# A helical minibinder against an Inovirus Gp2 family protein

Aromatic side chains on a protein surface pose a problem of fit: a partner has to cover their nonpolar faces while accommodating the polar and charged groups around them. The site considered here, on an Inovirus Gp2 family protein from Enterobacterales, spreads such rings over an N-terminal loop, a helix and a strand. The binder is an 81-residue helical miniprotein. Every structure and binding outcome described here is a computational prediction, not a measurement.

Target sequence: MDFPWPWNRKYTMNWFLLSLLNHHLDQLLERYSRLQPLRLDVFYQNDTWRYNHHGWNETEREVRQLTEHLMSESNIVGHFWVLECTSRHKCHAHIVMYLDGHHNQATFPVAEQAGTAWQKITQGEGYHNRCDRKKCYEADITRPVNYDDAAAIDNLRYIISYLAKEKSKHGQTYYGASEVPPASGLGRPRGLR

Starting binder sequence: GDEEVRRRIEEIARRAEEVIDELEEYPDEYAEEFGRSYRELARRYDRVSDRGLRRHLKHMMAYVRFLHEYARRAARARRRD

In silico complex, binder last:
């Protein structure tokens, strides 16, 4: 099958998640003319109670607390997260957050707010990692994306496809996506911030 | 009820995984199959009581609609050739 979206071909994809990631992004770009993406991972510190005892369900509960909190207190207009589990990190989450690119120009305070909230939710047992600073990126996620910039949108689709990889999901599909309100029925599919 | 919807979602997801690489080989048959799956899930949507399950059902409906439309485009392209 030849999906209409670019994805990182290094990985085998969960096609349901890949489809959902891209349709969710499309809904956001119908409502917002410019998005600032932010990639974040959240983990439990080695040898803490949560690291040793939180499985899929407990981790999902805390990640939902995090994303719900962030949506209520920041300029985040959308998010998508998935859970994975490895021997090194145990259960952890990969998250993409989207800021309104016209309203908030700085991602660093939002990333730090997310990390602080995760520490609070996990009672000091959690930590976060900003994915925009790692050498292992094959593409630049710090670039804002206009709704009509096909190259920037394709670059973003490639980057977020990492969340849809089958590796480390062990046949499980733990995920969440923010609800995107429909564009106005008054003929303004985008342009408002 | 909700348990039957969960079972049907899982069955449809497994079926999609089985046939996804073949959508262009039998496009009319798969377009019809996923069209039926979409309508079945749509009929059940308003009767689902669990909010998490309703969201998952909504997402699965979008995926099944995408597969249906992909197969339809492939069928039309074959007829023009």
């Amino acid at each position: 099958m030849d999906f209409p979206w670019p994805w990182n071909r290094k990985y085998t994809m969960n096609w349901f998640l890949l489809s959902l990631l891209n349709h969710h992004l499309d809904q956001l770009l119908e409502r917002y003319s410019r998005l600032q993406p932010l990639r974040l991972d959240v983990f439990y510190q080695n040898d803490t109670w949560r690291y040793n005892h939180h499985g899929w369900n407990e981790t999902e509960r805390e990640v939902r607390q995090l994303t719900e909190h962030l949506m209520s207190e920041s300029n985040i207009v959308g998010h998508f997260w998935v859970l994975e589990c490895t021997s090194r990190h145990k259960c952890h989450a990969h998250i993409v957050m989207y800021l309104d690119g016209h309203h908030n120009q700085a991602t660093f305070p939002v990333a730090e707010q997310a990390g602080t909230a995760w520490q609070k939710i996990t009672q000091g047992e959690g930590y976060h990692n900003r994915c925009d600073r790692k050498k292992c990126y094959e593409a630049d996620i710090t670039r804002p994306v206009n709704y009509d910039d096909a190259a920037a949108i394709d670059n973003l689709r490639y980057i977020i496809s990492y969340l849809a990889k089958e590796k480390s999901k062990h046949g499980q599909t733990y995920y969440g996506a923010s609800e995107v309100p429909p564009a106005s029925g008054l003929g303004r599919p985008r342009g408002l911030r | 009820g909700d348990e039957e919807v969960r079972r049907r979602i899982e069955e449809i997801a497994r079926r999609a995984e089985e046939v996804i690489d073949e959508l262009e080989e039998y496009p009319d048959e798969y377009a019809e199959e996923f069209g039926r799956s979409y309508r079945e899930l749509a009929r059940r949507y308003d009767r689902v009581s669990d909010r998490g399950l309703r969201r998952h059902l909504k997402h699965m409906m979008a995926y099944v609609r995408f597969l249906h439309e992909y197969a339809r485009r492939a069928a039309r392209a074959r007829r023009r050739d």

In the starting model, the binder's third helix lies across the target's Trp15, Phe16 and Tyr175 and reaches the N-terminal loop, while its first helix meets target Met1 and Trp15. Each mutant is compared with the parent, the best design up to that point.

## Beside target Thr173

The replacement A13K is predicted to improve binding. Ala13, on the binder's first helix, has no lasting contact with the target, whereas the longer lysine donates a hydrogen bond to target Thr173. The extra reach plausibly explains the gain, and Lys13 is carried forward.

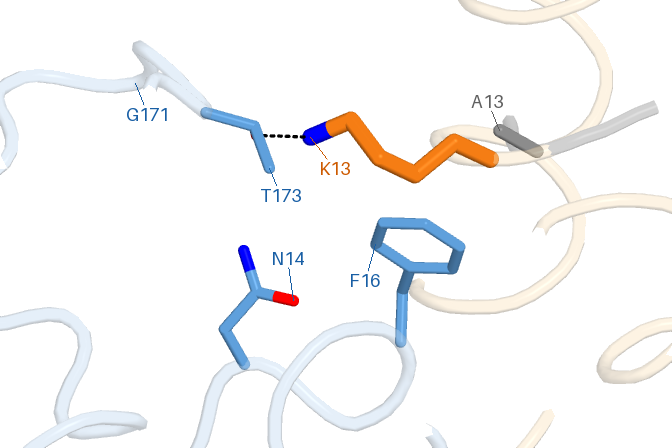
A13K is shown with the old side chain in gray, the new one in orange, and target Asn14, Phe16, Gly171 and Thr173 in blue. Here and below, any dashes link polar atoms that lie close in one sampled model; some don't hold up in repeat predictions, and the text doesn't count them.

## The third helix and its surroundings

For Y63H+R72L, the predicted effect is strongly negative. In the parent, binder Tyr63 rests against Trp15, Phe16 and Ser19 of the target helix, while binder Arg72 has no regular partner. The mutant cannot be placed reliably on the target. A smaller, more polar ring at position 63 may cover the aromatic surface poorly, although the two replacements are not tested apart. Neither is kept.

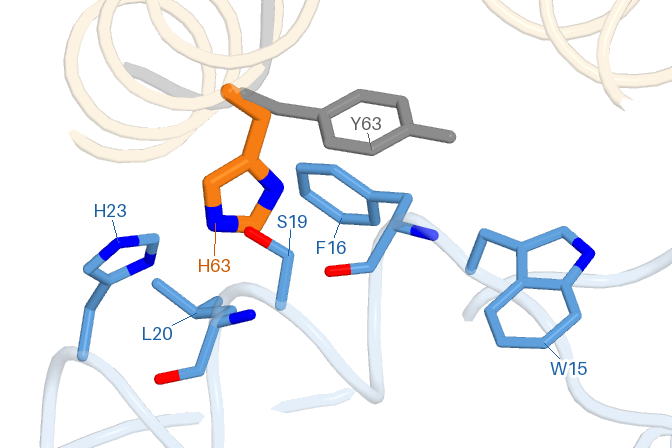
Y63H is laid onto the parent's pose, with target Trp15, Phe16, Ser19, Leu20 and His23.

L23F+M60Q ranks far lower than the parent and is set aside. Binder Leu23 lies against target Met1 and binder Met60 against target Phe16, but the mutant has no dependable bound arrangement. Phenylalanine adds bulk at one contact and glutamine brings a polar amide to the other, so either could be responsible.

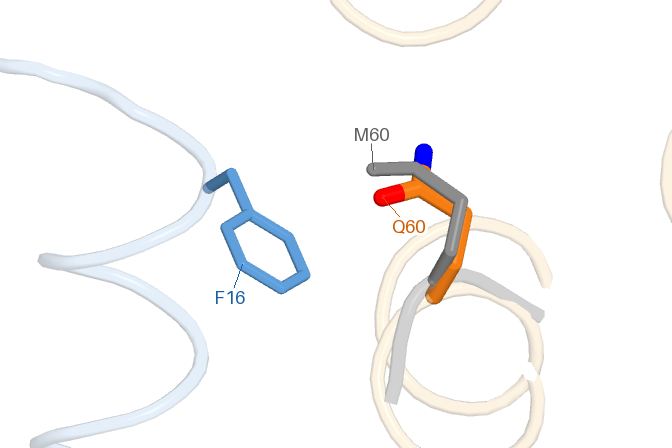
M60Q is shown beside target Phe16.

H59I is predicted to impair binding severely. The binder's His59 fits against target Phe16, Leu20 and Tyr175, and also forms a hydrogen bond with that tyrosine. With isoleucine, the binder's position becomes uncertain. This spot between the target's helix and strand probably suits a flat ring with a polar edge, which a branched hydrocarbon cannot imitate. His59 stays.

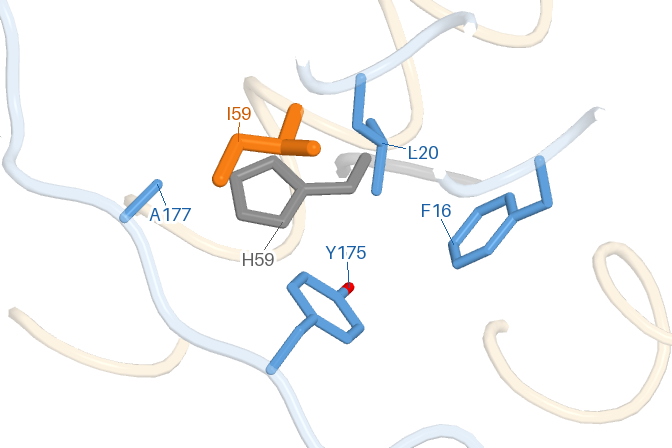
H59I is shown among target Phe16, Leu20, Tyr175 and Ala177.

The predicted effect of R72Q is neutral. Binder Arg72 makes no sustained contact, and glutamine only grazes target Arg193. Little seems to be gained or lost at this peripheral position, and the parent is retained.

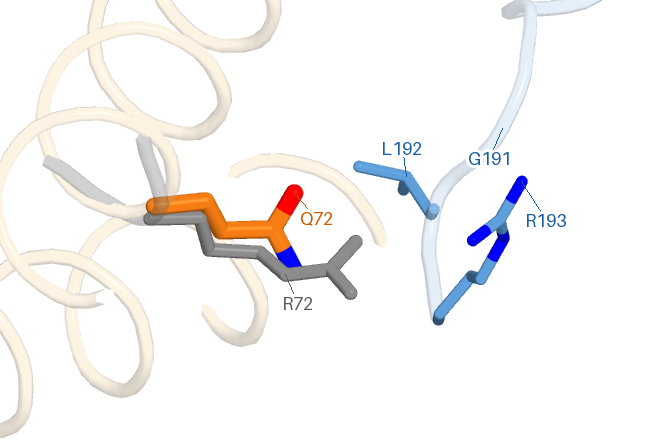
R72Q is shown near target Gly191, Leu192 and Arg193.

M60I ranks about level with the parent. Isoleucine leans on target Phe16 as methionine does, which suggests that either medium-sized nonpolar side chain can supply this contact. The binder keeps Met60.

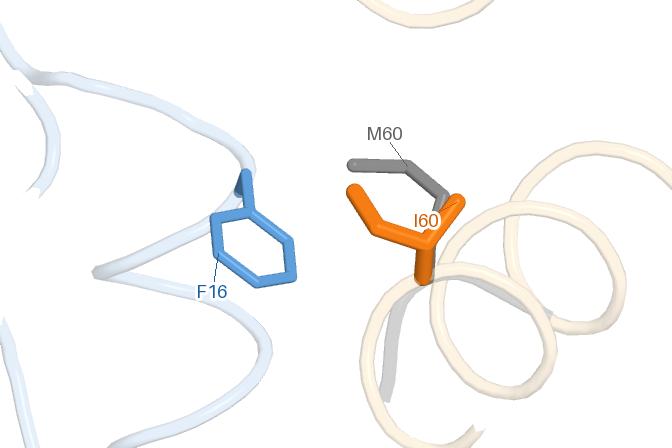
M60I is shown next to target Phe16.

F66D is predicted to destabilize the complex. Binder Phe66 nestles against Phe3, Pro4 and Trp5 of the target's N-terminal loop, as well as target His23. The aspartate mutant yields no trustworthy placement. A small carboxylate offers little nonpolar surface and is costly to remove from water, so it is probably a poor match for these rings. Phe66 remains.

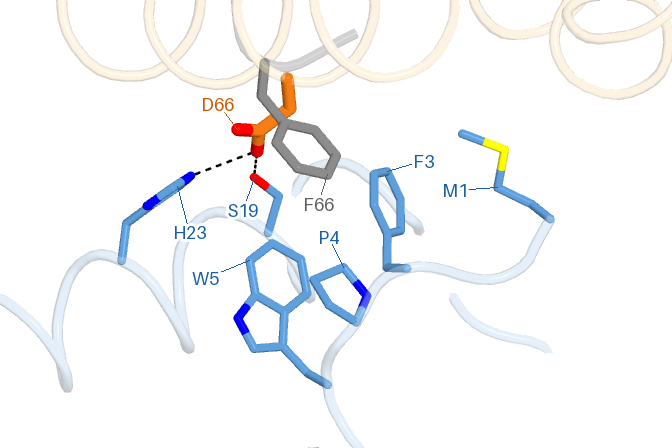
F66D is shown with target Met1, Phe3, Pro4, Trp5, Ser19 and His23.

## Near the target's chain ends

E69R outperforms the parent in silico. Neither glutamate nor arginine at this position on the binder's third helix touches the target consistently, although binder Tyr38 gains a contact with target Gly191. The charge reversal may act indirectly, but the contacts do not establish how. Arg69 joins Lys13 in the parent.

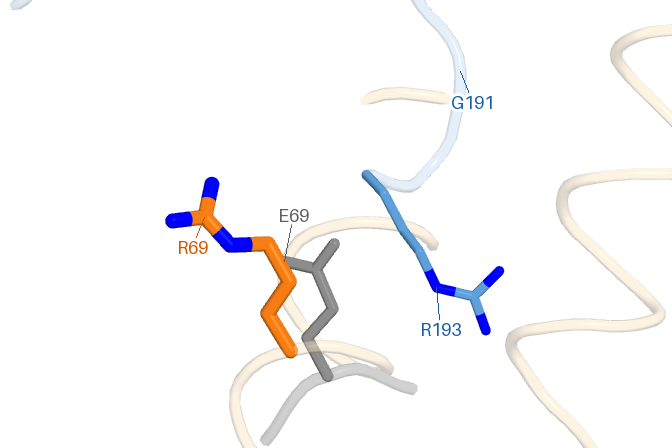
E69R is shown with target Gly191 and Arg193.

For D21G+R72E, the predicted effect is positive. Binder position 21, on the first helix, only brushes target Met1 before and after, and the same holds for binder position 72 and target Arg193. A glutamate near that arginine could turn repulsion into attraction, but its share cannot be separated from that of the glycine. Both replacements are carried forward.

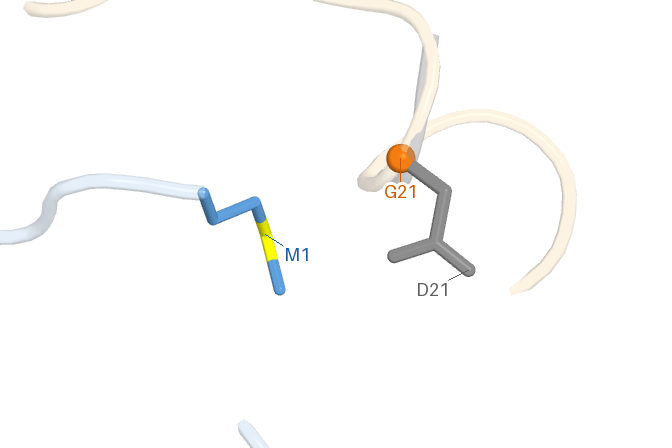
D21G is shown beside target Met1.

## Around target Phe16

Y45H+M60W underperforms in silico by a wide margin. On the binder's second helix, Tyr45 contacts target Pro189, and histidine does not. Binder Trp60 still meets target Phe16, but the whole binder shifts. Its Lys13 loses the hydrogen bond to target Thr173, its Ile20 leaves target Phe3 and its His56 leaves target Phe16, while its Tyr70 picks up target Met1. The bulky indole may force this movement, although the loss at position 45 could also contribute. The parent stands.

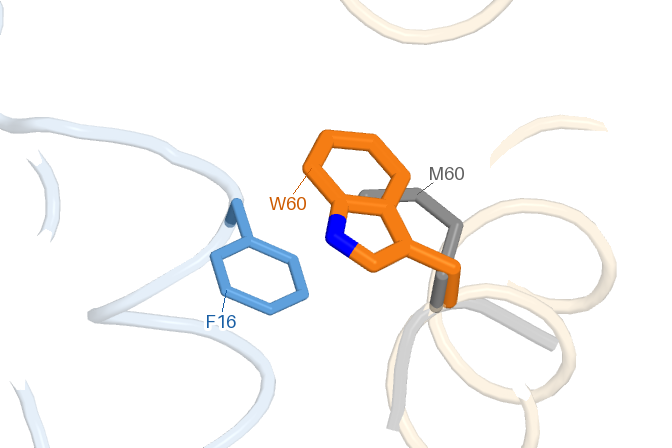
M60W is shown with target Phe16.

K13L+H59L is predicted to destabilize the complex greatly, and is dropped. The leucine side chains cannot form the parent's hydrogen bonds from binder Lys13 to target Thr173 and from binder His59 to target Tyr175, and no reliable docking emerges. The result with H59I makes position 59 the likelier cause, without excluding position 13.

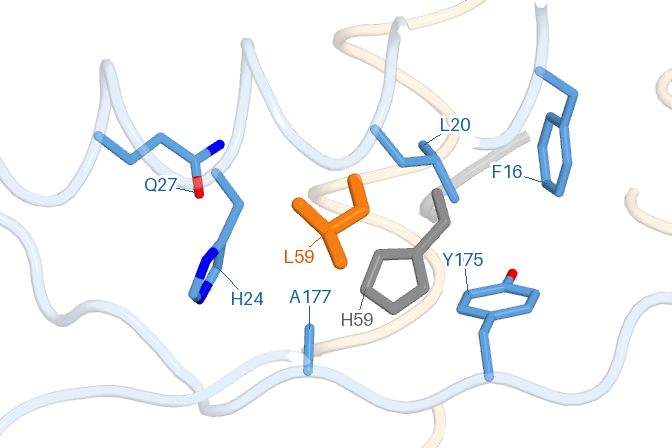
H59L is shown among target Phe16, Leu20, His24, Gln27, Tyr175 and Ala177.

H59M ranks far lower than the parent. Methionine is flexible and might be expected to adapt to target Phe16, Leu20 and Tyr175, yet the binder's placement is again unresolved. Together with the isoleucine and leucine mutants, this suggests that nonpolar bulk cannot substitute for the shape and hydrogen bonding of histidine, which is retained.

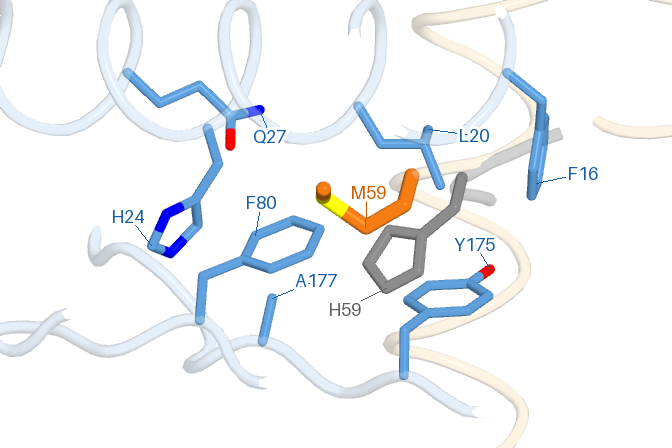
H59M is shown with nearby target residues, including Phe16, Leu20, Phe80 and Tyr175.

## Target Trp15 and the N-terminal loop

E17D is predicted to stabilize the complex. Glu17, on the binder's first helix, holds its negative charge close to that of target Glu166. Aspartate is one methylene shorter and has no persistent contact with the target, so relief of repulsion is a reasonable explanation. The gain comes even though binder Lys13 loses its hydrogen bond to target Thr173 and binder Phe66 parts from target His23, so neither contact appears indispensable. This mutant becomes the parent.

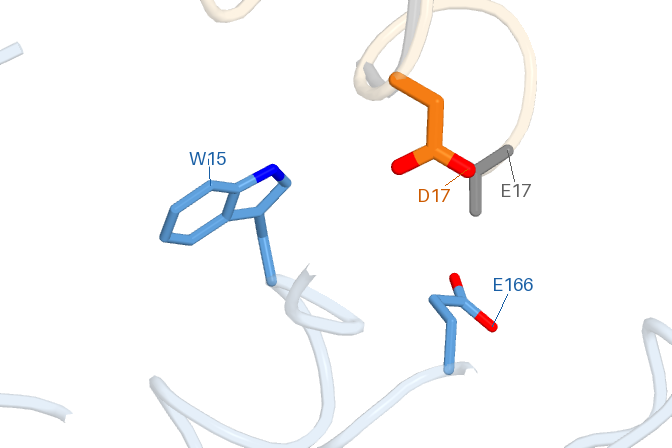
E17D is shown with target Trp15 and Glu166.

Y63V has a strongly negative predicted effect. Where binder Tyr63 covers target Trp15, Phe16 and Ser19, valine gives up the tryptophan and meets target Leu20 instead. The binder moves, separating its Phe66 from target Phe3 and its Tyr70 from target Asp2. New contacts, from binder Ala62 to target His23 and from binder Tyr70 to target Pro4, apparently do not compensate. In keeping with the mutant containing Y63H, a large ring seems needed to span this surface. Tyr63 is kept.

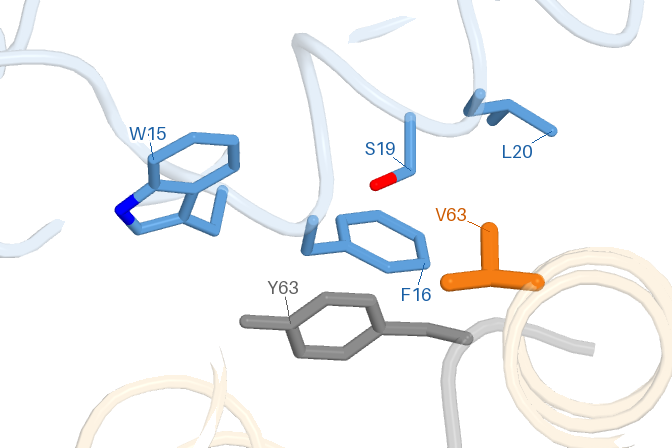
Y63V is shown against target Trp15, Phe16, Ser19 and Leu20.

I20L+R55F is predicted to impair binding sharply. Binder Ile20 touches target Met1, Phe3 and Trp15, and leucine loses the contact with Phe3. At binder position 55, phenylalanine removes a positive charge near target Arg64 and settles against target Ala177. The binder changes position, bringing its Leu23, Phe66 and Leu67 onto target Met1. Meanwhile its His59 loses both packing and hydrogen bonding with target Tyr175, and its Tyr70 leaves target Phe3. These losses probably outweigh any electrostatic relief, but either replacement could cause them, and neither is adopted.

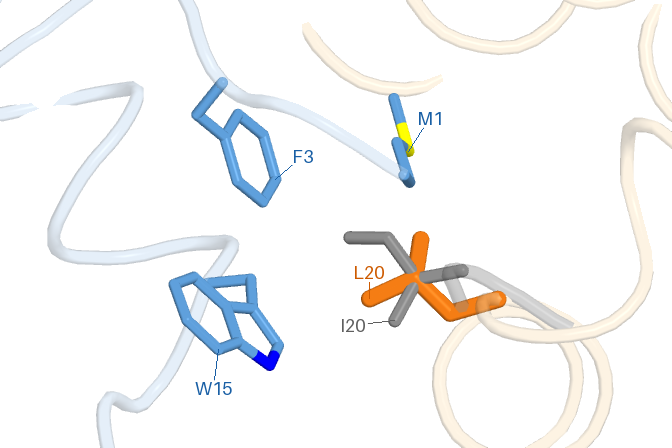
I20L is shown with target Met1, Phe3 and Trp15.

L67V greatly underperforms the parent in silico. Neither side chain at this third-helix position makes a stable contact with the target, so direct contacts do not explain the result. Elsewhere, binder Tyr70 loses its packing against target Asp2 and its hydrogen bond to that residue's backbone, while binder Lys58 gains a salt bridge with target Glu179. Valine is shorter than leucine and less suited to a helix, and may disturb the support for Tyr70. Leu67 stays.

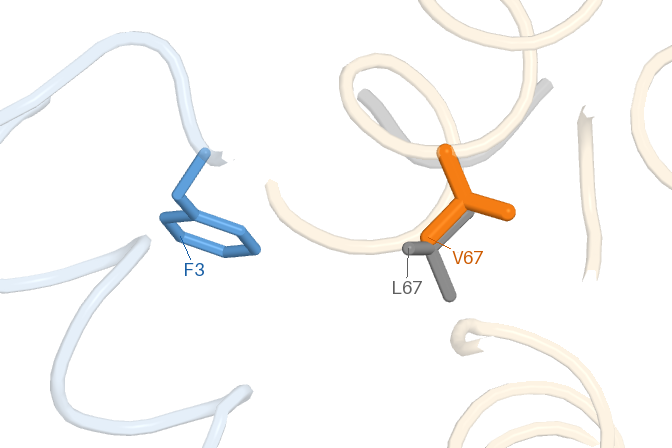
L67V is shown near target Phe3.

With F66A, the design ranks far lower. Binder Phe66 covers target Phe3, Pro4 and Trp5, whereas alanine merely skims target Ser19 and His23. Binder Leu67 comes into contact with target Phe3, apparently without making up the loss. Since both alanine and aspartate fare worse here, the ring itself probably matters, and the parent is unchanged.

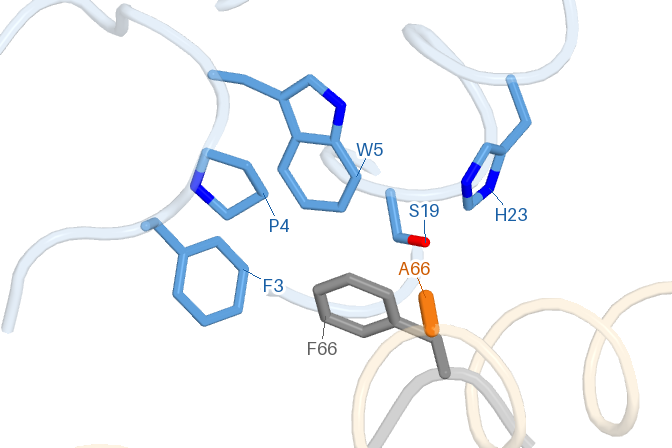
F66A is shown with target Phe3, Pro4, Trp5, Ser19 and His23.

## The interface as a whole

The best design of the series carries A13K+E17D+D21G+E69R+R72E. It ranks far higher in silico than the starting binder, and its interface is predicted with confidence.

Final binder sequence: GDEEVRRRIEEIKRRADEVIGELEEYPDEYAEEFGRSYRELARRYDRVSDRGLRRHLKHMMAYVRFLHRYAERAARARRRD

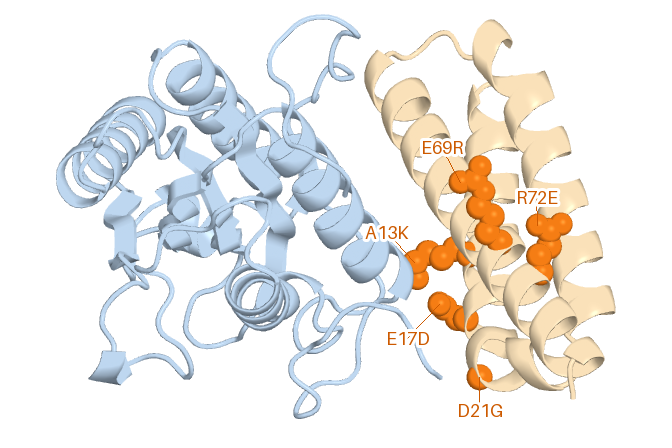
The final complex is shown with the target in pale blue, the binder in pale orange, and the side chains that differ from the start as orange spheres.

The predictions favor a binder whose third helix presents a row of rings. Histidine at 59 meets target Phe16 and Leu20 and hydrogen-bonds to target Tyr175, tyrosine at 63 spans target Trp15 and Phe16, and phenylalanine at 66 covers the N-terminal loop. Binder position 60 accepts methionine or isoleucine, and leucine is preferred to valine at 67. The binder's Ile20, His56 and Tyr70 complete the modelled interface, although none is varied on its own.

At the binder's edges, the predictions favor lysine at 13, which ends up against target Phe16, and the shorter acid at 17, away from target Glu166. They also favor arginine at 69 and the pairing of Gly21 with Glu72, for less certain reasons. The changes to avoid are aliphatic substitutes for His59, smaller side chains at 63 or 66, and combinations that gain a local contact while displacing the binder from the target's aromatic residues.